Mutating a nanobody against arylmalonate decarboxylase

The nanobody covers a mostly helical surface of bacterial arylmalonate decarboxylase, where exposed hydrophobic side chains lie among glutamates, lysines and an arginine. Structures and binding outcomes alike are computed predictions, not measurements.

Target sequence: MTEIQREYVVGWISPTNRSGGRERQLDDKLPPAIRHISLSLNFTHGTEEEFGAAMPAYESKAAELAAMNADLIIPGGAPPFMLLGFEGERQIIRGWEKKYGVPMFTSGQNHVRALRTLGVSQFVGVSYFPEKLNAVFKRYFMEAGFRVLAMEGVPVPFADVPKLPPAEIFDYIKKMFEKHRETEGVYMLGSAWKTLDIIEGLEQALNVPVVHPGPARCWETQLRLGFRQPVFGYGRLLAQMPEAAPLEA

Starting nanobody: DVQLVESGGGSVQAGGSLRLSCAASGRTSGILIMAWFRQAPGKEREFVVAIFRSTGFTSYADSVKGRFTISVDNAKDTVYLQMNSLKPEDTAVYYCAAYAISPRDGYSEIYWGLGTQVTVSS

A model of the two together, with the target as the first chain:
Amino acid sequence: MTEIQREYVVGWISPTNRSGGRERQLDDKLPPAIRHISLSLNFTHGTEEEFGAAMPAYESKAAELAAMNADLIIPGGAPPFMLLGFEGERQIIRGWEKKYGVPMFTSGQNHVRALRTLGVSQFVGVSYFPEKLNAVFKRYFMEAGFRVLAMEGVPVPFADVPKLPPAEIFDYIKKMFEKHRETEGVYMLGSAWKTLDIIEGLEQALNVPVVHPGPARCWETQLRLGFRQPVFGYGRLLAQMPEAAPLEA
Amino acid sequence: DVQLVESGGGSVQAGGSLRLSCAASGRTSGILIMAWFRQAPGKEREFVVAIFRSTGFTSYADSVKGRFTISVDNAKDTVYLQMNSLKPEDTAVYYCAAYAISPRDGYSEIYWGLGTQVTVSS
């Protein structure tokens, strides 16, 4: 008799009410044994107020997903956790894992792990967040042991971010790279912009790894659940499916 | 494990200022976020401001931004809320809160003070 493959449930905590087709665009490329459920926070604008009030709401959703028997919980949205600092984020996630009995990783921890696994120790980062938040993101990665050569936001209002043509984002990243030739990789932060289709082209043009939230999440999700199915077209991380580097520096 | 004691509430005329204090005691090393909330009669408790201890990042509700300033004295485990240009709409009980991880068992908890009354008259 053929044994039935075990199914796994991944619980995603989405920052926004707009269920993120964009932030989860790669989920259907994962092994079919991995099923997804999502709970939303009500972030509408990604404001300081929303981030400052976020932790109790994130914990409440993590508890709900644990009660639904999730095998893995992924609190989505890097900024609210990065505000805690690298060590504060680690402490809170270990606390939730112990309290609720389910493995978890944040976007920040995922991105750190992806960068280290690809051999990146110094990088340029791009986001669509204001300078005040980018300074916190820079400090976060510095605490994680990286040399952050630049951490910049594209110069458009947040409301216009979804409208940015991918080619303009590509050109912005190329200009950042050219100012910092010693960079070992490019880091992209945020899922509100149309960036999945430029990852491979950026890696080819710049000849360094590009860490993007979508492929990074799919890579770590697979490894955590015991899968290593390559996915092509989204950069070397997901195409090669390397073993994860440790989170500790 | 954490006790929070607010002080500095009182009555003031519109346009005036008050300074609230929140002293934390007990197992304070696990505190990650200190915050102020407020509750007016007949309304839900609402967020006012938070400070993230590790990064120093501060986050304000839109209704108080530019008028209120949070600060911290880490040596005393005390946070302050400077409230300027007070309006009658700021009348509420102000609660200090701390989101913390216990170093003993790693569990997260939110701790609340008992609150301090702020009254702003026209």

Numbering runs sequentially along each chain, not by an antibody scheme. Mutations are always in the binder, and the enzyme's residues are marked as the target's. Each variant is made from, and compared with, the template, meaning the best design so far.

Problem. How does S108D, in CDR3, affect predicted binding?

Solution. It is greatly reduced, and the variant has no reliable pose. S108 hydrogen bonds to target E59 and, through its backbone, to target K99. Aspartate probably puts a repelling charge beside that glutamate.

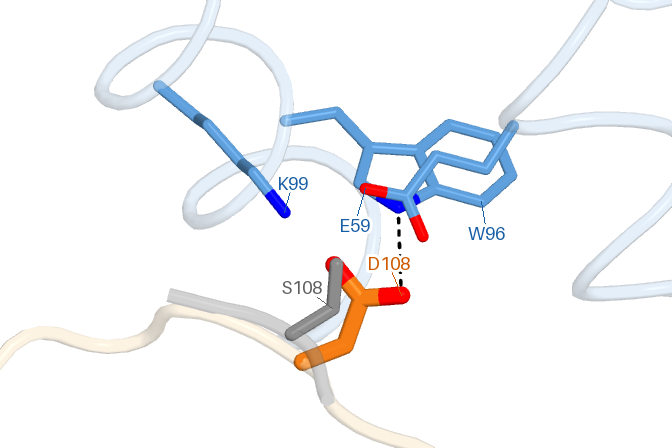
S108D near target E59, W96 and K99, with the old side chain gray, the new one orange and the target's residues blue. Here and below, any dashes link polar atoms that lie close in one sampled model; only those that persist from model to model count as bonds in the text.

Problem. What follows from F52Y, in CDR2?

Solution. Predicted binding is essentially unchanged, so the template stays. F52 rests on target G52, L83 and L84. Tyrosine keeps both leucines and hydrogen bonds to the backbone of target F51, but the contact with target G52 goes, as does that of binder F47 with target A53. Gains and losses may cancel.

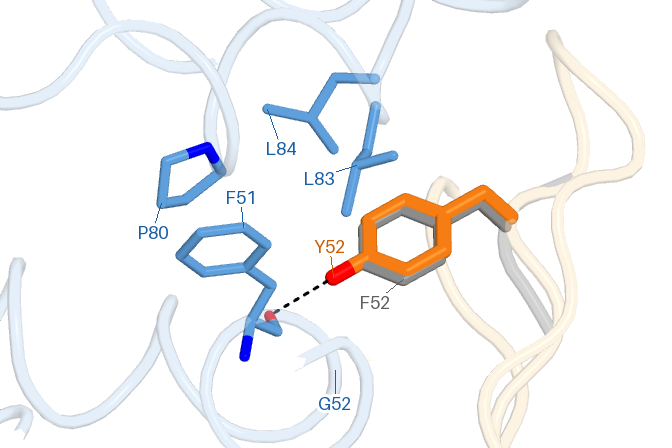
F52Y with target F51, G52, L83 and L84.

Problem. How does Y99N, in CDR3, fare?

Solution. Predicted binding is reduced. Y99 lies against target M55, P56 and I92 and hydrogen bonds to target E59 and W96. Asparagine, apparently too short for either job, only grazes target M55 and I92. Binder T58, D105 and S108 each lose a hydrogen bond, and a new salt bridge from binder E109 to target K99 does not compensate.

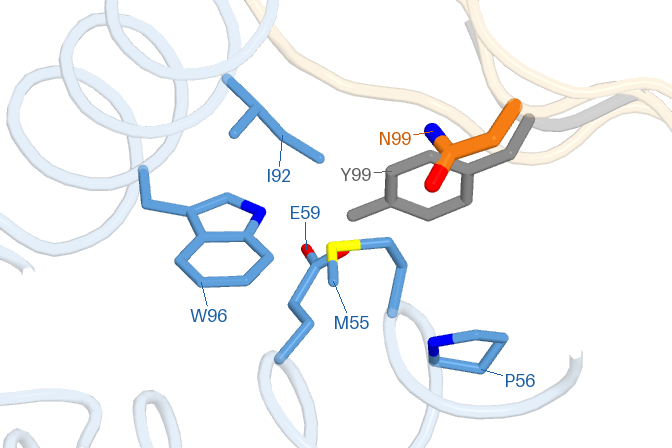
Y99N with target M55, P56, E59, I92 and W96.

Problem. What happens with A50L+Y107D, in CDR2 and CDR3?

Solution. The pair reduces predicted binding. Alanine hardly reaches target G52, whereas leucine presses on target F51. Y107 lies along target K98 and K99, but aspartate scarcely meets the latter, despite its opposite charge. The binder shifts, bringing its I33, A35 and F37 onto target F51 at the expense of contacts with target G52, A53 and M55. Either mutation could be responsible.

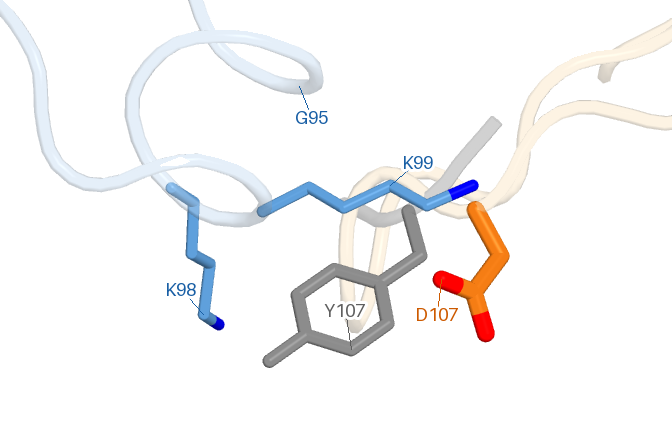
Y107D with target G95, K98 and K99.

Problem. What does D105N+E109Y, both in CDR3, do?

Solution. Predicted binding is improved, and this variant becomes the template. The contacts do not explain why: position 105 keeps its backbone hydrogen bond to target K98, and position 109 has no lasting contact before or after. Shedding two negative charges may suit a glutamate-rich surface, but neither mutation can be credited alone.

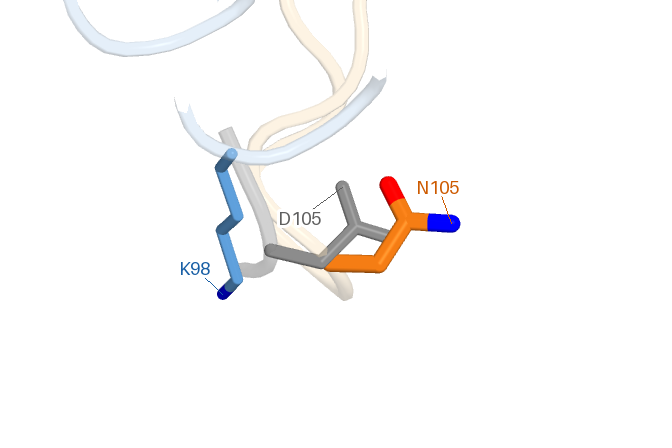
D105N with target K98.

Problem. How does the template respond to F52W+Y107D?

Solution. Predicted binding is sharply reduced, with no dependable pose. Tryptophan may crowd the site at target G52, L83 and L84, while aspartate removes the ring that covers target K98 and K99. Their shares cannot be separated.

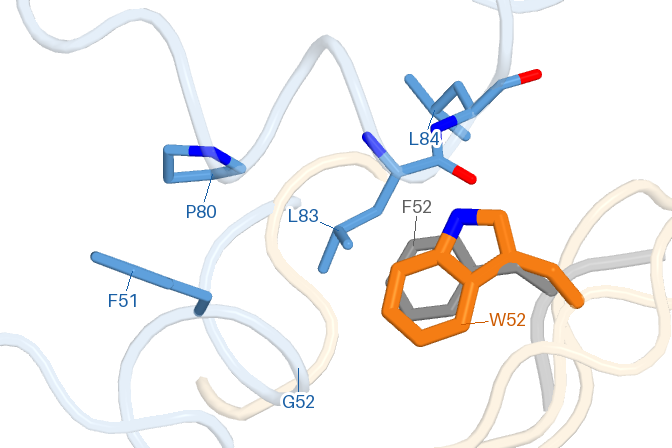
F52W, laid onto the template's pose, with target F51, G52, L83 and L84.

Problem. What comes of L32I+F52Q, in CDR1 and CDR2?

Solution. There is a large reduction in predicted binding. Isoleucine still meets target I92, as leucine does, but glutamine only brushes target G52, L83 and L84. Binder F57 also loses target L133, and binder T58 its backbone bond to target K132. A polar amide on the leucine patch is the likelier cause, though it is not tested alone.

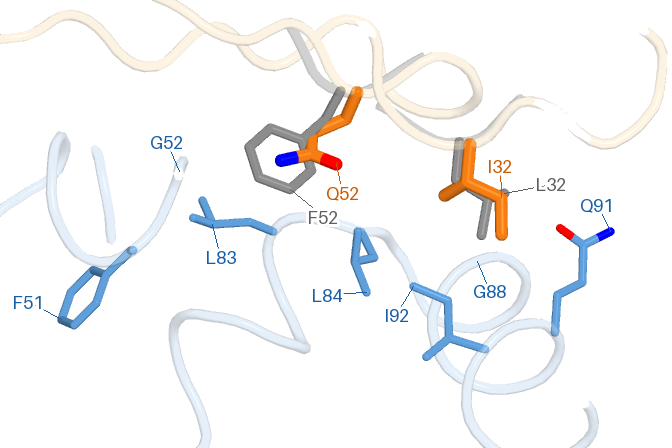
L32I+F52Q with target G52, L83, L84 and I92.

Problem. What is the effect of Y99P?

Solution. Predicted binding is greatly reduced, and no trustworthy pose emerges. Proline can neither span target M55, P56 and I92 nor offer a hydroxyl to target E59 and W96. It may also distort the CDR3 backbone.

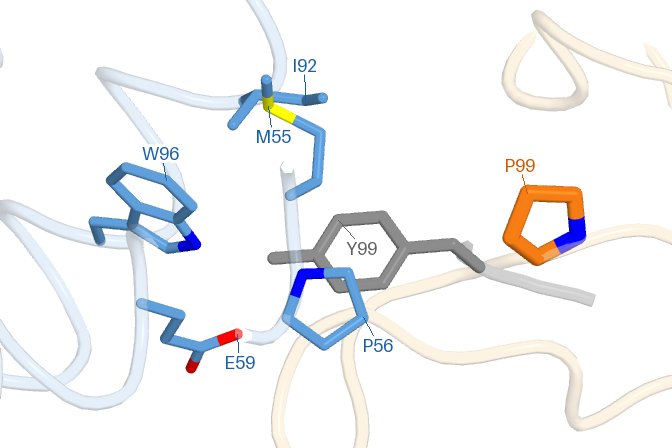
Y99P with target M55, P56, E59, I92 and W96.

Problem. What does S54R, in CDR2, do?

Solution. It improves predicted binding and joins D105N+E109Y in the template. The serine hydrogen bonds to the backbone of target L84. Arginine instead lies against target E87 and forms a salt bridge with target E143. Its length and positive charge appear well matched to this acidic rim.

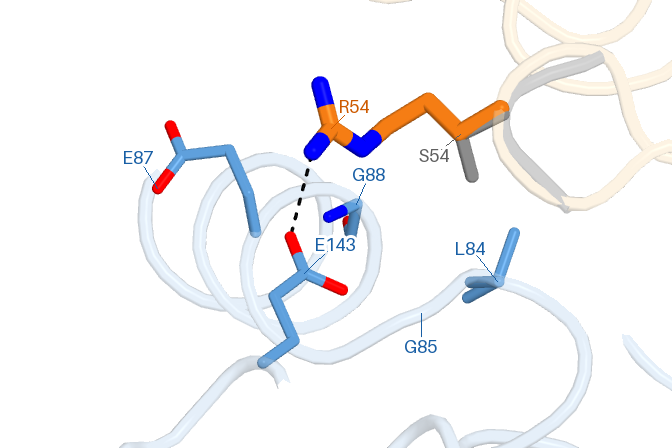
S54R with target L84, E87 and E143.

Problem. How does R54K+Y99F compare with the template?

Solution. Predicted binding is reduced. Lysine keeps the charge but loses the bridge to target E143, making only glancing contacts around target E87. Phenylalanine holds target M55 and I92 but loses target P56 and, lacking a hydroxyl, the bonds to target E59 and W96. Both conservative swaps give up polar contacts, and either may account for the result.

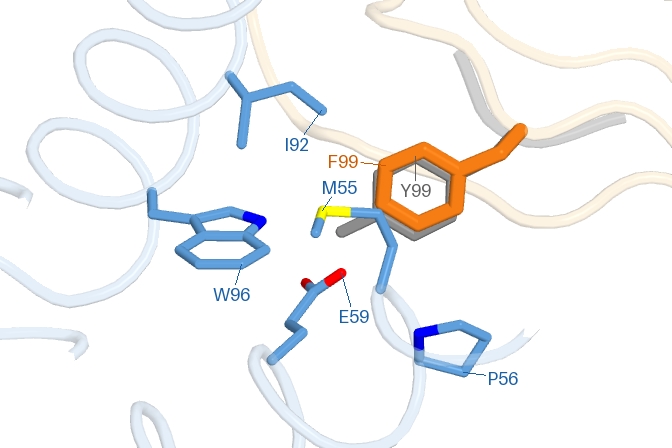
Y99F with target M55, P56, E59, I92 and W96.

Problem. What follows from F52D+Y107F?

Solution. The variant's predicted binding is much reduced, and its placement is uncertain. Aspartate brings a charge to the greasy patch of target L83 and L84, while phenylalanine retains a ring that could lie on target K98 and K99. Chemistry points to F52D, but the pair cannot establish that.

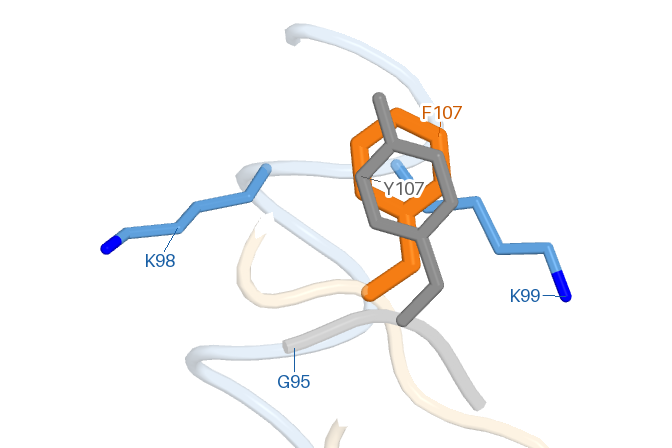
Y107F with target G95, K98 and K99.

Problem. How does G106Y+Y107L, at adjacent CDR3 positions, fare?

Solution. Predicted binding is heavily reduced, with no credible pose. G106 just skims target G95 and K98, and a tyrosine there may clash or forbid a bend that glycine allows. Leucine also removes the flat ring lying on target K98 and K99. Either could matter.

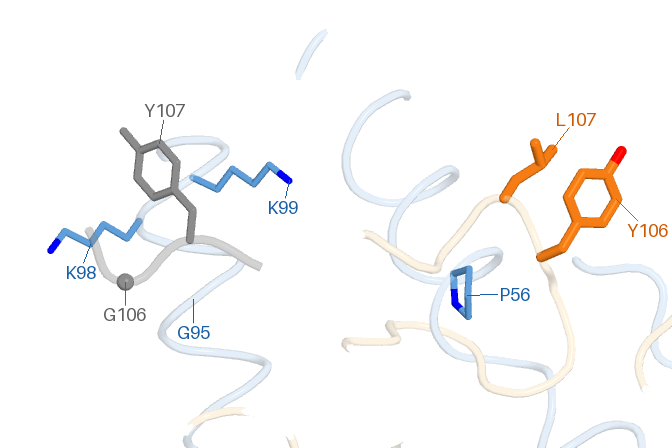
G106Y+Y107L, laid onto the template's pose, with target P56, G95, K98 and K99.

Problem. What happens with Y99S+S108K?

Solution. Again predicted binding is greatly reduced, and the pose is unresolved. Both original residues hydrogen bond to target E59. Serine at 99 is probably too short to reach it or to cover target M55, P56 and I92. Lysine at 108 complements the glutamate's charge but may not fit, and its own effect is unknown.

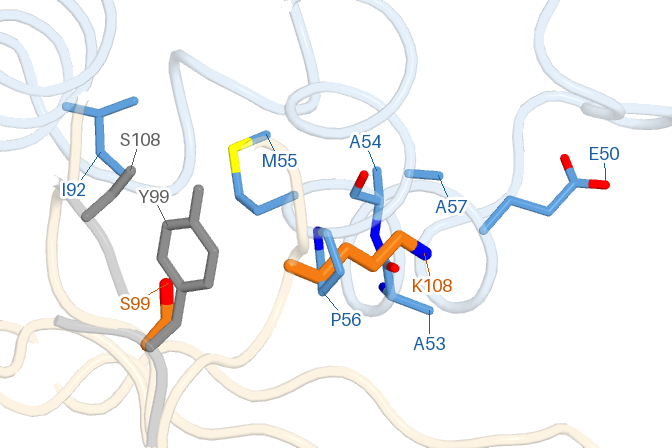
Y99S+S108K, laid onto the template's pose, with target M55, P56 and I92.

Problem. What is the effect of F52M?

Solution. Predicted binding stays about level, and the template keeps F52. Of phenylalanine's partners, target G52, L83 and L84, methionine retains only L83. The salt bridge from binder K65 to target E48 also goes. The contacts alone do not explain this tolerance, but a hydrophobic side chain of similar size may suffice without a ring.

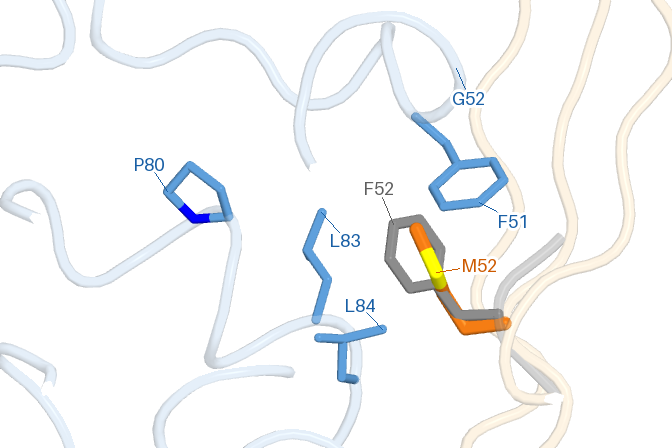
F52M with target G52, L83 and L84.

Problem. What comes of F52Y+N105Y?

Solution. Predicted binding is strongly reduced. Y52 again covers target L83 and L84 and bonds to the backbone of target F51. Y105 loses the backbone bond to target K98, barely reaching that residue, and binder F57 leaves target E48. Since F52Y alone is neutral on the starting design, suspicion falls on N105Y or on the combination.

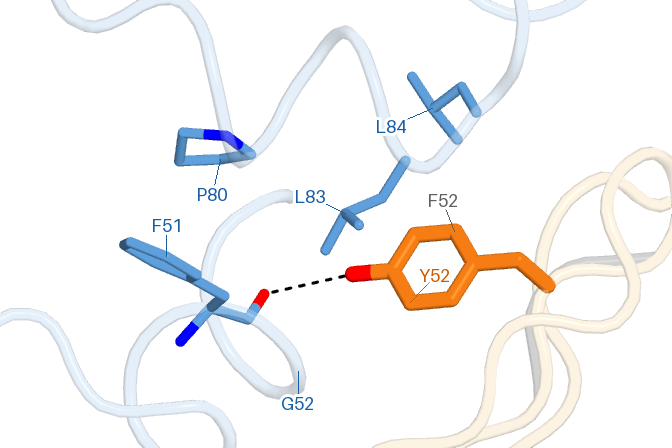
F52Y with target F51, G52, L83 and L84.

Problem. What does Y99P do now that the template carries R54?

Solution. It greatly reduces predicted binding here too. Proline keeps none of tyrosine's contacts and makes no stable ones of its own. The binder moves, its I33 leaving target M55 and its F47 leaving target E49 and G52. This suggests that Y99 helps to seat the whole nanobody.

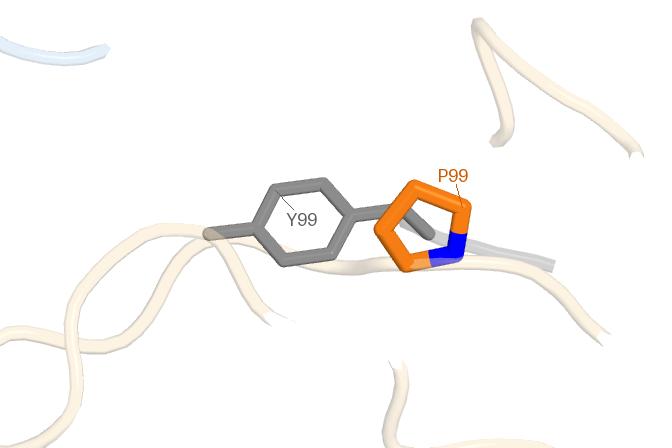
Y99P, with the old binder laid onto the new pose and no target residue close enough to be drawn.

Problem. How does A50M+R54G, both in CDR2, fare?

Solution. Predicted binding is reduced by a wide margin. Methionine settles on target G52, which alanine only grazes, while binder F47 loses target G52 and A53 and binder D62 loses its backbone bond to target E49. Glycine gives up arginine's hold on target E87 and E143. Crowding and the missing salt bridge may both contribute.

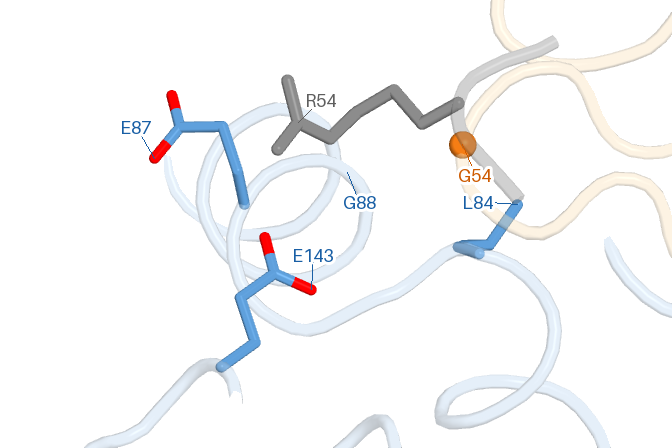
R54G with target L84, E87 and E143.

The best design carries S54R+D105N+E109Y. Its predicted binding is greatly improved over the start, and its interface is modelled with confidence.

Final nanobody: DVQLVESGGGSVQAGGSLRLSCAASGRTSGILIMAWFRQAPGKEREFVVAIFRRTGFTSYADSVKGRFTISVDNAKDTVYLQMNSLKPEDTAVYYCAAYAISPRNGYSYIYWGLGTQVTVSS

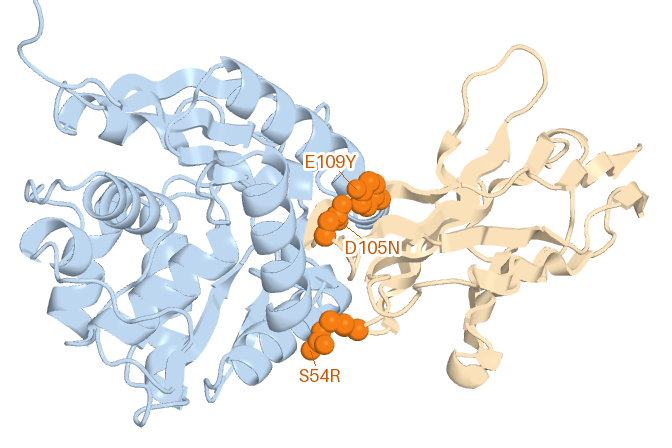
The final complex, with the target pale blue, the binder pale orange and the side chains that differ from the start as orange spheres.

The predictions favor a binder that covers this target's hydrophobic patches and meets the charges around them. Tyrosine at binder position 99 serves both purposes, with a ring for target M55, P56 and I92 and a hydroxyl for target E59 and W96. Position 52 suits a medium to large, largely nonpolar side chain over target L83 and L84: phenylalanine, tyrosine or methionine. Arginine is favored at 54, facing target E87 and E143, and serine at 108, beside target E59. Replacing the acids at 105 and 109 with asparagine and tyrosine helps as a pair. Binder I33, F47 and F57 supply further packing but are never varied.

The predictions argue against asparagine or proline at 99 and aspartate at 108. On weaker evidence, drawn only from paired mutations, they also discourage glutamine, aspartate or tryptophan at 52, added bulk at 50, 105 or 106, and replacing the tyrosine at 107 that lies along target K98 and K99.